The target was an integron gene cassette protein from Gammaproteobacteria.

Target sequence: MNNLCTYIAATKGAVNAVSVESTQSFDKSYKDQDIVVSCIESVFQFSNGVVIKYLSESDLTDVNEQTCPECWISYEVISESSDSNISPKRKTFINQCQEDFWLKVNSNLVNG

Starting minibinder sequence: PPRRVLWEDEEDGVAVYEEDGRYYVRVREEVFEVEEELARALAELANNRGRYGLTDEFLEDVFEDAKEGIESGQSREYAEALLAVLAQ

A model of the two together, with the target as the first chain:
């Protein structure tokens, strides 16, 4: 069972068993009434044939007042080889602090 | 002797508690006997969640991850991984 955290770490520059071969990013930002919603979608293709879709969405109203401003983050495995067997197939966070925490814990589990 | 709740969230249906010197994690209707190390790690995280910017909903996800570790025979490894982060 291969942990999704290994792939997420690779998208952030970590050197591990898998590497990002290409990234396609799309700006899908939009307005919801008077609020601009920042929305970035990235599609990561990995050296072993895995494809992961990343989505990040946040309101650009007043981020200066919060340590962990709300930011909807998701990673989803949209294509994988028969050998990858990634778990979980999808993970979401509602701020960067949650992603950082989850990534640290799961990296320790995988590397410990 | 009565149950000693180390932490619980009634709305999200998760808890960690001690009873008769044994430690338990509840996720919804499922109860798992766990090592003291895991129970204390979950309780410490829950009681200090503001330091990490974590929400009650995220703690539910952590308890679900712990359940997966228990069911796959990795509860000790998960506890150690969690404690390493909490020590930072």
């Amino acid at each position: 069972m291969n942990n999704l955290c290994t792939y997420i770490a690779a998208t952030k520059g970590a050197v591990n068993a898998v590497s990002v071969e290409s990234t396609q990013s799309f700006d899908k930002s939009y307005k919801d009434q008077d609020i601009v919603v920042s929305c970035i979608e990235s599609v990561f293709q990995f050296s072993n044939g895995v494809v992961i879709k990343y989505l990040s969405e946040s309101d650009l109203t007043d981020v200066n007042e919060q340590t962990c401003p709300e930011c909807w983050i998701s990673y989803e495995v949209i294509s994988e080889s028969s050998d990858s067997n990634i778990s979980p197939k999808r993970k979401t966070f509602i701020n960067q602090c949650q992603e950082d925490f989850w990534l640290k814990v799961n990296s320790n589990l995988v590397n410990g | 002797p009565p149950r000693r709740v180390l932490w619980e969230d009634e709305e999200d249906g998760v808890a960690v508690y001690e009873e008769d010197g044994r430690y338990y994690v509840r996720v919804r209707e499922e109860v798992f006997e766990v090592e003291e190390e895991l129970a204390r790690a979950l309780a410490e995280l829950a009681n200090n969640r503001g330091r990490y910017g974590l929400t009650d909903e995220f703690l539910e996800d952590v308890f679900e991850d712990a359940k997966e570790g228990i069911e796959s025979g990795q509860s000790r490894e998960y506890a150690e991984a969690l404690l390493a982060v909490l020590a930072q």

All structures were computed, and every effect comes from comparing predicted interfaces rather than from measurement.

## Variant 1

The binder received Leu54→Met/Val85→Met/Leu86→Met. Loop residue Leu54 had packed against target Gln98 and Phe101. In helix 3, Val85 had contacted target Phe101, Lys104 and Val105, while Leu86 grazed Phe101.

The swaps rendered the binder far less sticky toward the target in the prediction. Met54 kept its contacts, but Met85 lost Val105, Met86 had no stable partner, and binder Ala81 separated from target Asn108 and Leu109. The long methionine at 85 may have propped helix 3 away from the target.

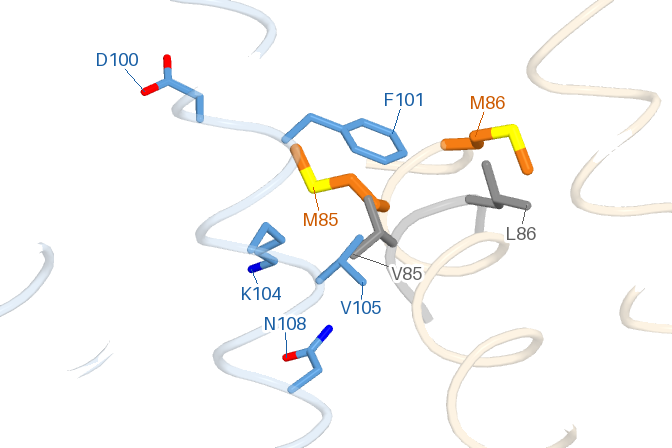
Val85→Met/Leu86→Met near target Phe101, Lys104 and Val105, with old side chains gray, new ones orange and target residues blue. These views use one predicted model apiece and draw its polar contacts as dashes; the text follows the consensus of the predictions, so the two can differ.

## Variant 2

Tyr52→Ile/Leu54→Phe/Gln88→Asn altered the binder's Tyr52, which lay against target Phe101; Leu54, against target Gln98 and Phe101; and terminal Gln88, which brushed target Lys104.

Predicted binding after these swaps was greatly reduced. The complex could not be modelled reliably, so the cause remained unresolved, although reshaping the side chains around Phe101 may have spoiled their fit.

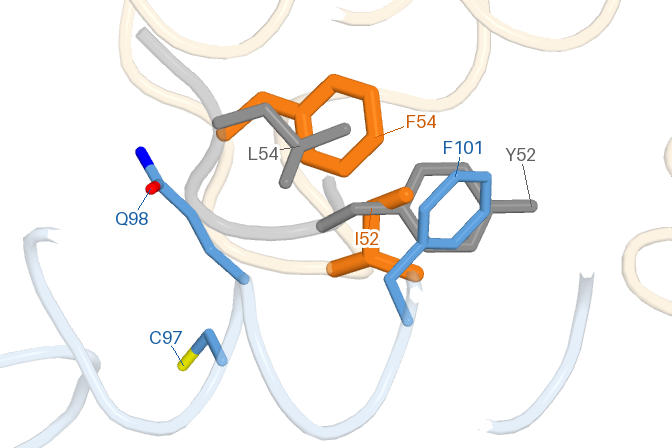
Leu54→Phe/Tyr52→Ile with target Cys97, Gln98 and Phe101.

## Variant 3

The swaps were Phe58→Leu/Tyr78→Ile/Gln88→Arg. Binder Phe58, in helix 2, had nestled among target Phe93, Gln98, Phe101 and Trp102. Tyr78, in helix 3, had rested on target Val105, and Gln88 had skimmed target Lys104.

Against the target, this variant was predicted to perform far worse than the incumbent. No dependable placement emerged. Leucine is hydrophobic but lacks a flat ring, and may have filled the target's aromatic patch poorly.

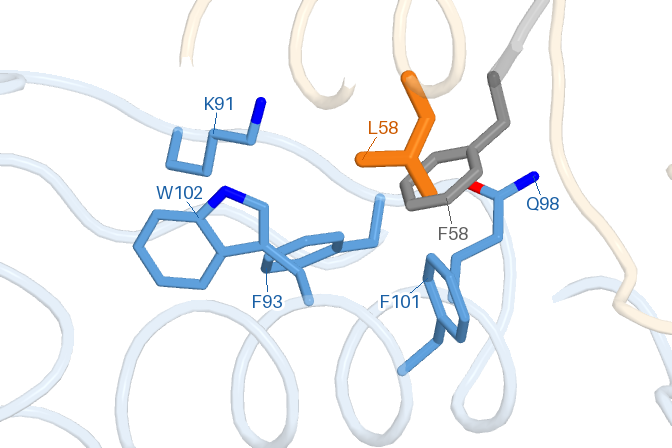
Phe58→Leu amid target Phe93, Gln98, Phe101 and Trp102.

## Variant 4

Phe58→Gln/Asp65→Glu/Leu82→Pro replaced the binder's ring in the aromatic patch, its hydrogen-bond partner for target Trp102, and a helix 3 leucine touching target Phe101.

When these swaps were introduced, modelled binding was severely weakened. The binder's position was uncertain. A polar amide among aromatic rings and a helix-breaking proline were both plausible liabilities, and they obscured any effect of Glu65.

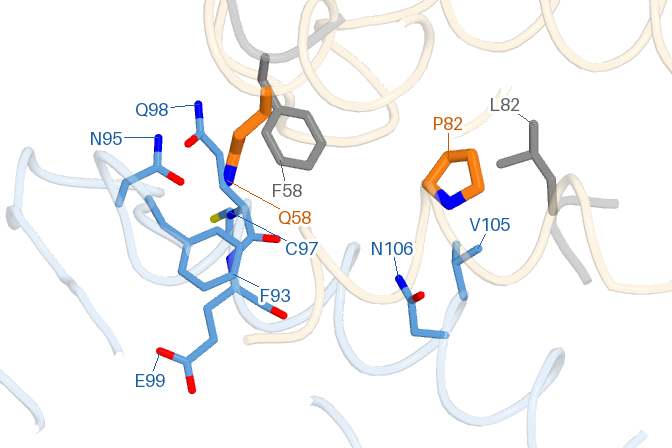
Phe58→Gln/Leu82→Pro laid onto the earlier design's pose, near target Phe93, Gln98 and Val105.

## Variant 5

In Leu54→Ile/Ala81→Val/Leu82→Phe, both original binder leucines had contacted target Phe101, and Leu54 also Gln98. Ala81, in helix 3, had sat against target Val105, Asn108 and Leu109, with a backbone hydrogen bond to Asn108.

On evaluation, the combination badly hurt predicted binding. It yielded no trustworthy arrangement of the chains. Extra bulk at 81 and 82 may have prevented helix 3 from approaching closely.

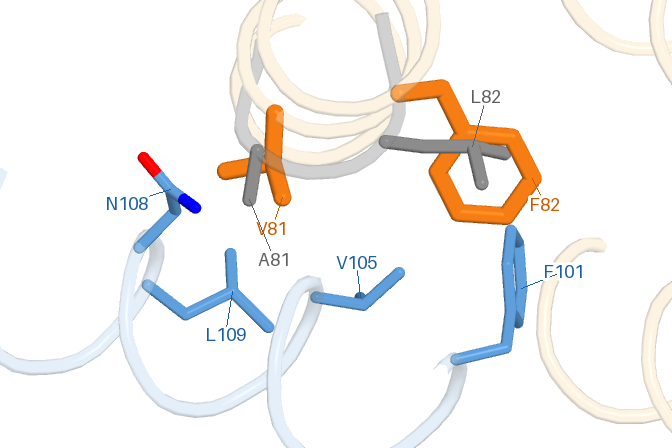
Ala81→Val/Leu82→Phe opposite target Phe101, Val105, Asn108 and Leu109.

## Variant 6

Leu45→Tyr/Phe58→Asp/Asp65→Tyr changed the binder's helix 1 contact with target Phe101, its ring in the aromatic patch and its hydrogen bond to target Trp102.

These swaps left the binder much less sticky in the model, and its docking was unresolved. Burying the charge of Asp58 among aromatic rings would be costly, though the tyrosines could also have contributed.

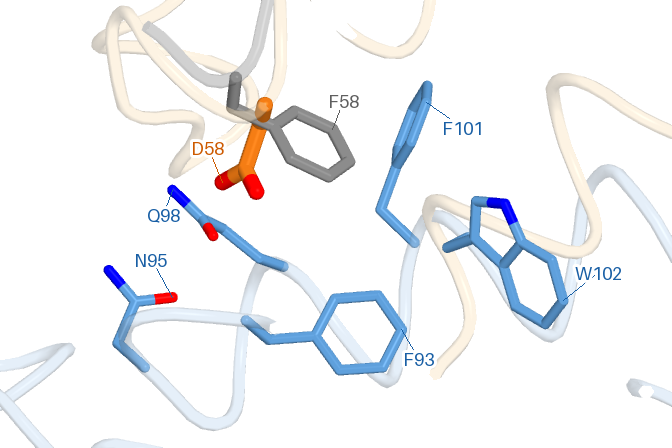
Phe58→Asp laid onto the earlier design's pose, beside target Phe93, Phe101 and Trp102.

## Variant 7

The binder received Pro1→Ser/Phe32→Tyr/Ala84→Lys. Neither N-terminal Pro1 nor Phe32, in strand 4, had consistently touched the target. Ala84, in helix 3, had only just reached target Asn108.

Predicted binding after these swaps was improved, and the variant became the incumbent. Ser1 and Tyr32 made no stable target contact, whereas Lys84 packed against Asn108. Lysine's reach probably extended the edge of the interface, although indirect effects of the other swaps could not be excluded.

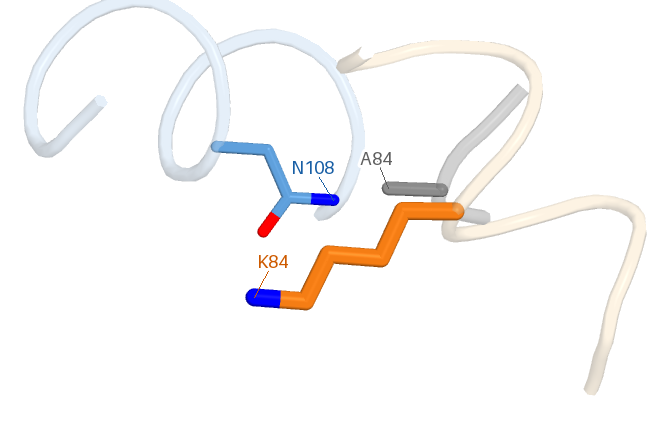
Ala84→Lys beside target Asn108.

## Variant 8

The swaps were Glu77→Asp/Ala81→Arg/Gln88→Arg. Binder Glu77, in helix 3, and Gln88 had grazed target Leu109 and Lys104, respectively. Ala81 had packed against target Asn108 and Leu109, its backbone hydrogen-bonded to Asn108.

This variant was predicted to fare far worse than the incumbent. Arg81 packed on target Val105 and hydrogen-bonded to its backbone, but alanine's contacts disappeared, as did binder Lys84's contact with Asn108. Asp77 and Arg88 found no lasting partners. As with valine, position 81 seemed too confined for a larger residue.

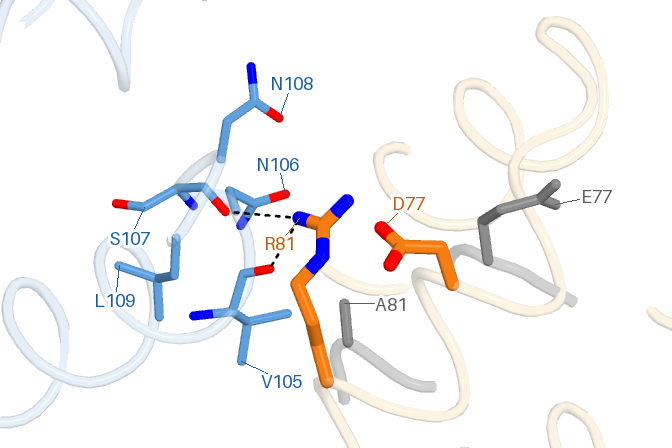
Ala81→Arg/Glu77→Asp near target Val105, Asn108 and Leu109.

## Variant 9

Phe58→Arg/Asp61→Glu/Tyr78→Glu replaced the binder's ring in the aromatic patch, a helix 2 aspartate salt-bridged to target Lys91, and the tyrosine covering target Val105.

With these swaps introduced, computed binding was sharply weakened. No credible complex was obtained. Charges at 58 and 78 probably suited their nonpolar partners poorly, and the effect of the milder Glu61 could not be separated.

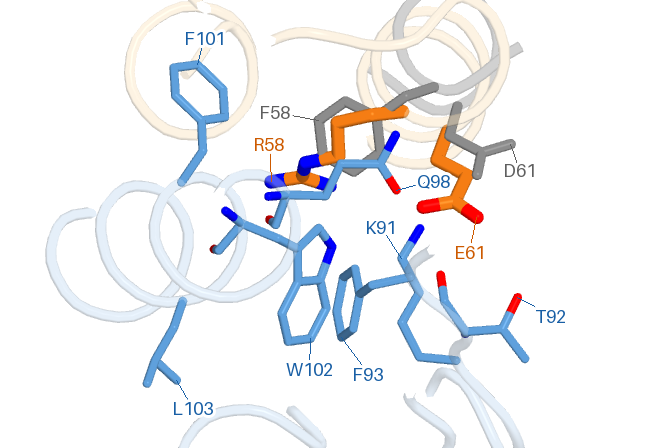
Phe58→Arg/Asp61→Glu laid onto the earlier design's pose, near target Lys91, Phe93 and Trp102.

## Variant 10

Next came Val62→Ile/Asp65→Glu/Val85→Ala. In binder helix 2, Val62 had no regular target contact, and Asp65 only grazed target Trp102 in the incumbent. Val85 lay against target Phe101, Lys104 and Val105.

Evaluation indicated that the combination helped predicted binding, and it became the incumbent, retaining the swaps of variant 7. Glu65 formed a salt bridge with target Lys91 and both hydrogen-bonded to and packed against Trp102, which Ile62 lightly touched. Ala85 kept valine's partners, while binder Leu86 and Gln88 gained packing on target Phe101 and Lys104, respectively.

Glutamate's extra methylene probably supplied useful reach, and alanine may have let helix 3 settle closer. Neither was tested alone, and the loss in variant 4, which also contained Glu65, may have reflected its accompanying swaps.

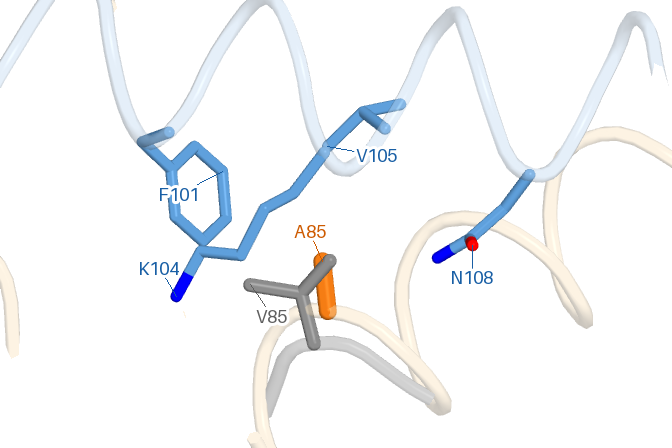
Val85→Ala facing target Phe101, Lys104, Val105 and Asn108.

## Variant 11

The swaps were Tyr52→Ala/Tyr78→Glu/Leu82→Val. Binder Tyr52, in helix 1, now only skimmed target Cys68, Cys97 and Phe101. Tyr78 packed on target Val105 and Leu109, and Leu82 on target Phe101 and Val105.

The swaps made the binder far less sticky in the prediction. Ala52 brushed only Cys68, Glu78 and Val82 lost their contacts, and the binder shifted. Binder Glu44 gained a salt bridge to target Lys104, but the binder's loop gave up its links to target Ile94 and Asn95. Loss of hydrophobic support from helix 3 was a likely cause.

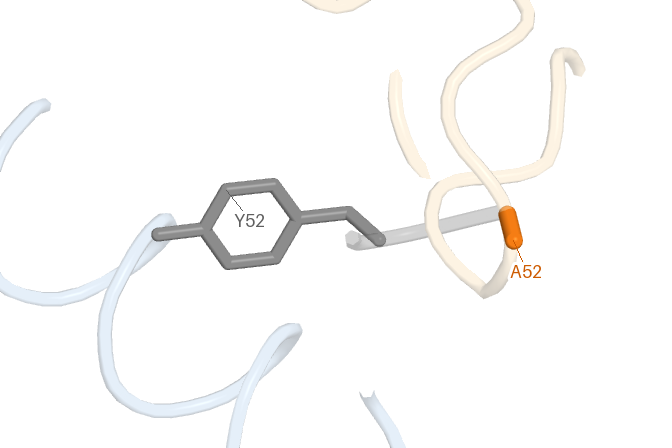
Tyr52→Ala with the old binder laid onto the new pose and no target residue close enough to be drawn.

## Variant 12

Trp7→Tyr/Asp12→Tyr/Tyr52→Phe involved binder Trp7, in strand 1, and loop residue Asp12, neither in steady contact with the target. Tyr52 lightly touched target Cys68, Cys97 and Phe101.

Predicted binding after these swaps was essentially unchanged, and the incumbent was retained. The new tyrosines made no stable target contacts, while Phe52 packed against Phe101. The hydroxyl at 52 therefore appeared dispensable.

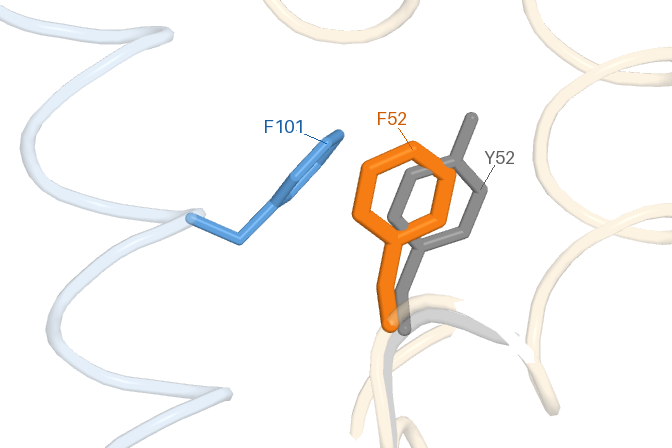
Tyr52→Phe beside target Phe101.

## Variant 13

In Phe58→Trp/Tyr78→Met/Leu86→Ile, binder Phe58 had occupied the aromatic patch, Tyr78 had covered target Val105 and Leu109, and Leu86 had rested on target Phe101.

Against the target, the variant's modelled performance fell far below the incumbent's. Trp58 retained target Gln98 and Trp102 but lost Phe93 and Phe101. Met78 kept only Leu109, and Ile86 scarcely reached Phe101. Binder Ile62 gained contact with Phe101, but packing by binder Leu54, Glu65 and Ala81 diminished. The larger indole may have been unable to sit as phenylalanine did.

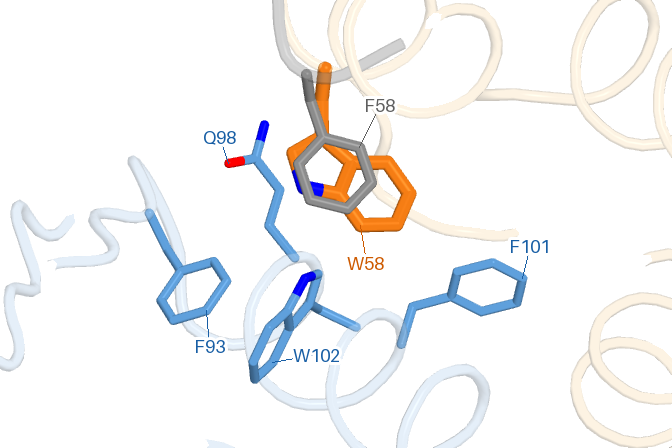
Phe58→Trp among target Phe93, Gln98, Phe101 and Trp102.

## Variant 14

Leu45→Ile/Phe58→Tyr/Glu65→Leu altered the binder's Leu45, against target Phe101; Phe58, in the aromatic patch; and Glu65, which engaged target Lys91 and Trp102.

When these swaps entered the incumbent, predicted binding was greatly weakened. Ile45 preserved its contact. Tyr58 hydrogen-bonded to the backbone of target Gln98 and Trp102 but packed only on Gln98, and Leu65 merely grazed target Val105 and Asn106. Binder Asp61 also lost its salt bridge, and binder Tyr78 and Ala81 left Val105. The new hydrogen bonds apparently could not offset the lost aromatic packing and charge pairing.

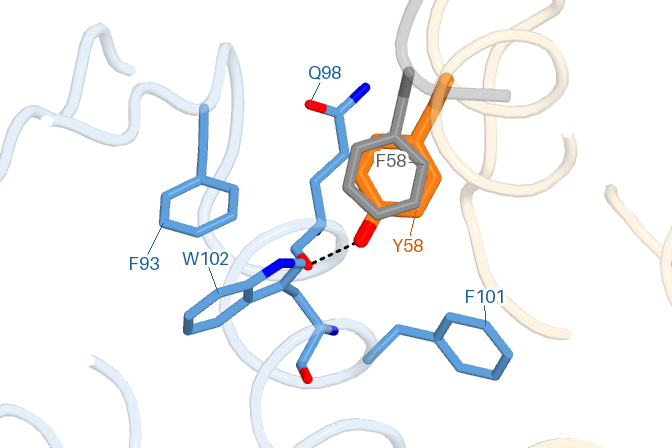
Phe58→Tyr with target Phe93, Gln98, Phe101 and Trp102.

## Variant 15

The swaps were Gly53→Lys/Phe58→Gly/Ala85→Gly. The backbone of binder loop residue Gly53 had hydrogen-bonded to target Asn95. Phe58 had filled the aromatic patch, and Ala85 had met target Phe101, Lys104 and Val105.

On evaluation, the combination severely hurt computed binding, and the binder could not be placed with confidence. The new glycines would remove packing surface and destabilize their helices, while lysine may have disfavored the loop conformation that Gly53 allowed.

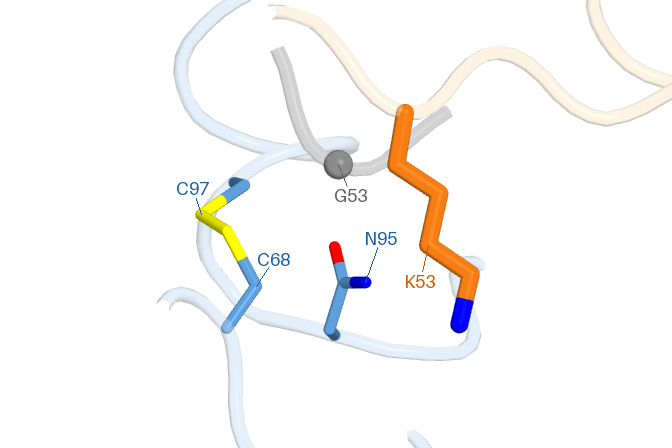
Gly53→Lys laid onto the earlier design's pose, near target Cys68, Asn95 and Cys97.

## Variant 16

Leu54→Asp/Phe58→Met/Glu65→Leu replaced the binder's loop contact with target Gln98 and Phe101, its ring in the aromatic patch, and the glutamate bridging target Lys91 and Trp102.

The swaps rendered the binder much less sticky in the model. Asp54 made no stable contact, Met58 retained only Phe101, and Leu65 packed on target Val105 instead. Binder Gly53 and Thr55 lost their hydrogen bonds to target Asn95 and Gln98. A charge in place of leucine may have dislodged the loop, compounding the losses in helix 2.

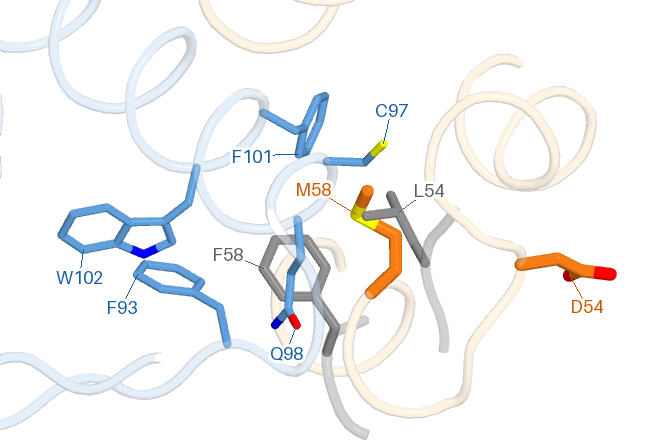
Phe58→Met/Leu54→Asp near target Phe93, Gln98, Phe101 and Trp102.

## Variant 17

The binder received Thr55→His/Glu65→Lys/Gln88→Tyr. Loop residue Thr55 had packed on target Ile94 and hydrogen-bonded to target Gln98. Glu65 had engaged target Lys91 and Trp102, and Gln88 had lain against target Lys104.

Predicted binding after these swaps was greatly reduced, with no reliable binding geometry. Lys65 would turn attraction to Lys91 into repulsion, and histidine may have been too bulky to replace threonine.

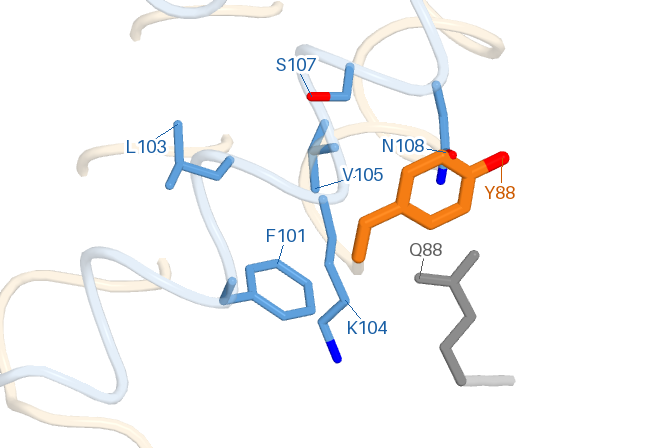
Gln88→Tyr laid onto the earlier design's pose, near target Lys104 and Asn108.

## Final design and target preferences

The best design was variant 10, carrying Pro1→Ser/Phe32→Tyr/Val62→Ile/Asp65→Glu/Ala84→Lys/Val85→Ala. It was predicted to bind better than the starting design, with a confidently modelled interface.

Final binder sequence: SPRRVLWEDEEDGVAVYEEDGRYYVRVREEVYEVEEELARALAELANNRGRYGLTDEFLEDIFEEAKEGIESGQSREYAEALLKALAQ

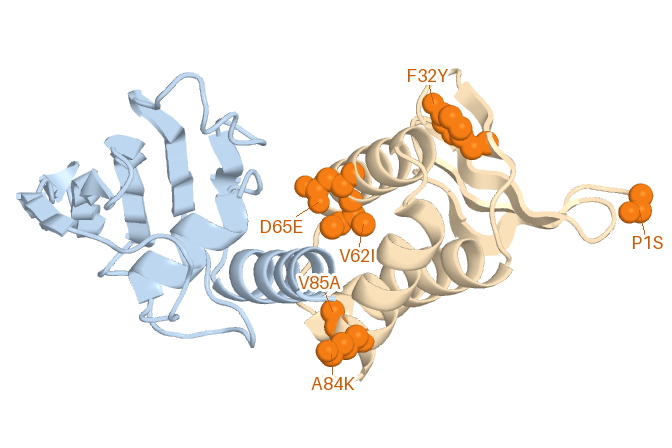
The whole final complex, with the target pale blue, the binder pale orange and side chains that differ from the start as orange spheres.

Because swaps were always made in groups, preferences at single positions remain inferences. The predictions favored phenylalanine at binder position 58, among target Phe93, Gln98, Phe101 and Trp102; every variant replacing it fared far worse, even with another aromatic residue. They also favored binder leucines at 45, 54, 82 and 86 around target Phe101, and Tyr78 over target Val105 and Leu109. Alanine suited binder positions 81 and 85, where helix 3 lay close to the target, while either tyrosine or phenylalanine served at 52.

Around this core, the predictions favored binder Asp61 and Glu65 opposite target Lys91, with Glu65 also reaching Trp102. Binder Gly53 and Thr55 secured the loop at target Asn95 and Gln98, and binder Lys84 and Gln88 met target Asn108 and Lys104 at the edge. The modelled outcomes argued against charges at binder positions 54, 58 and 78, bulk at 81 or 85, loss of the acid at 65, and proline or glycine within the contacting helices.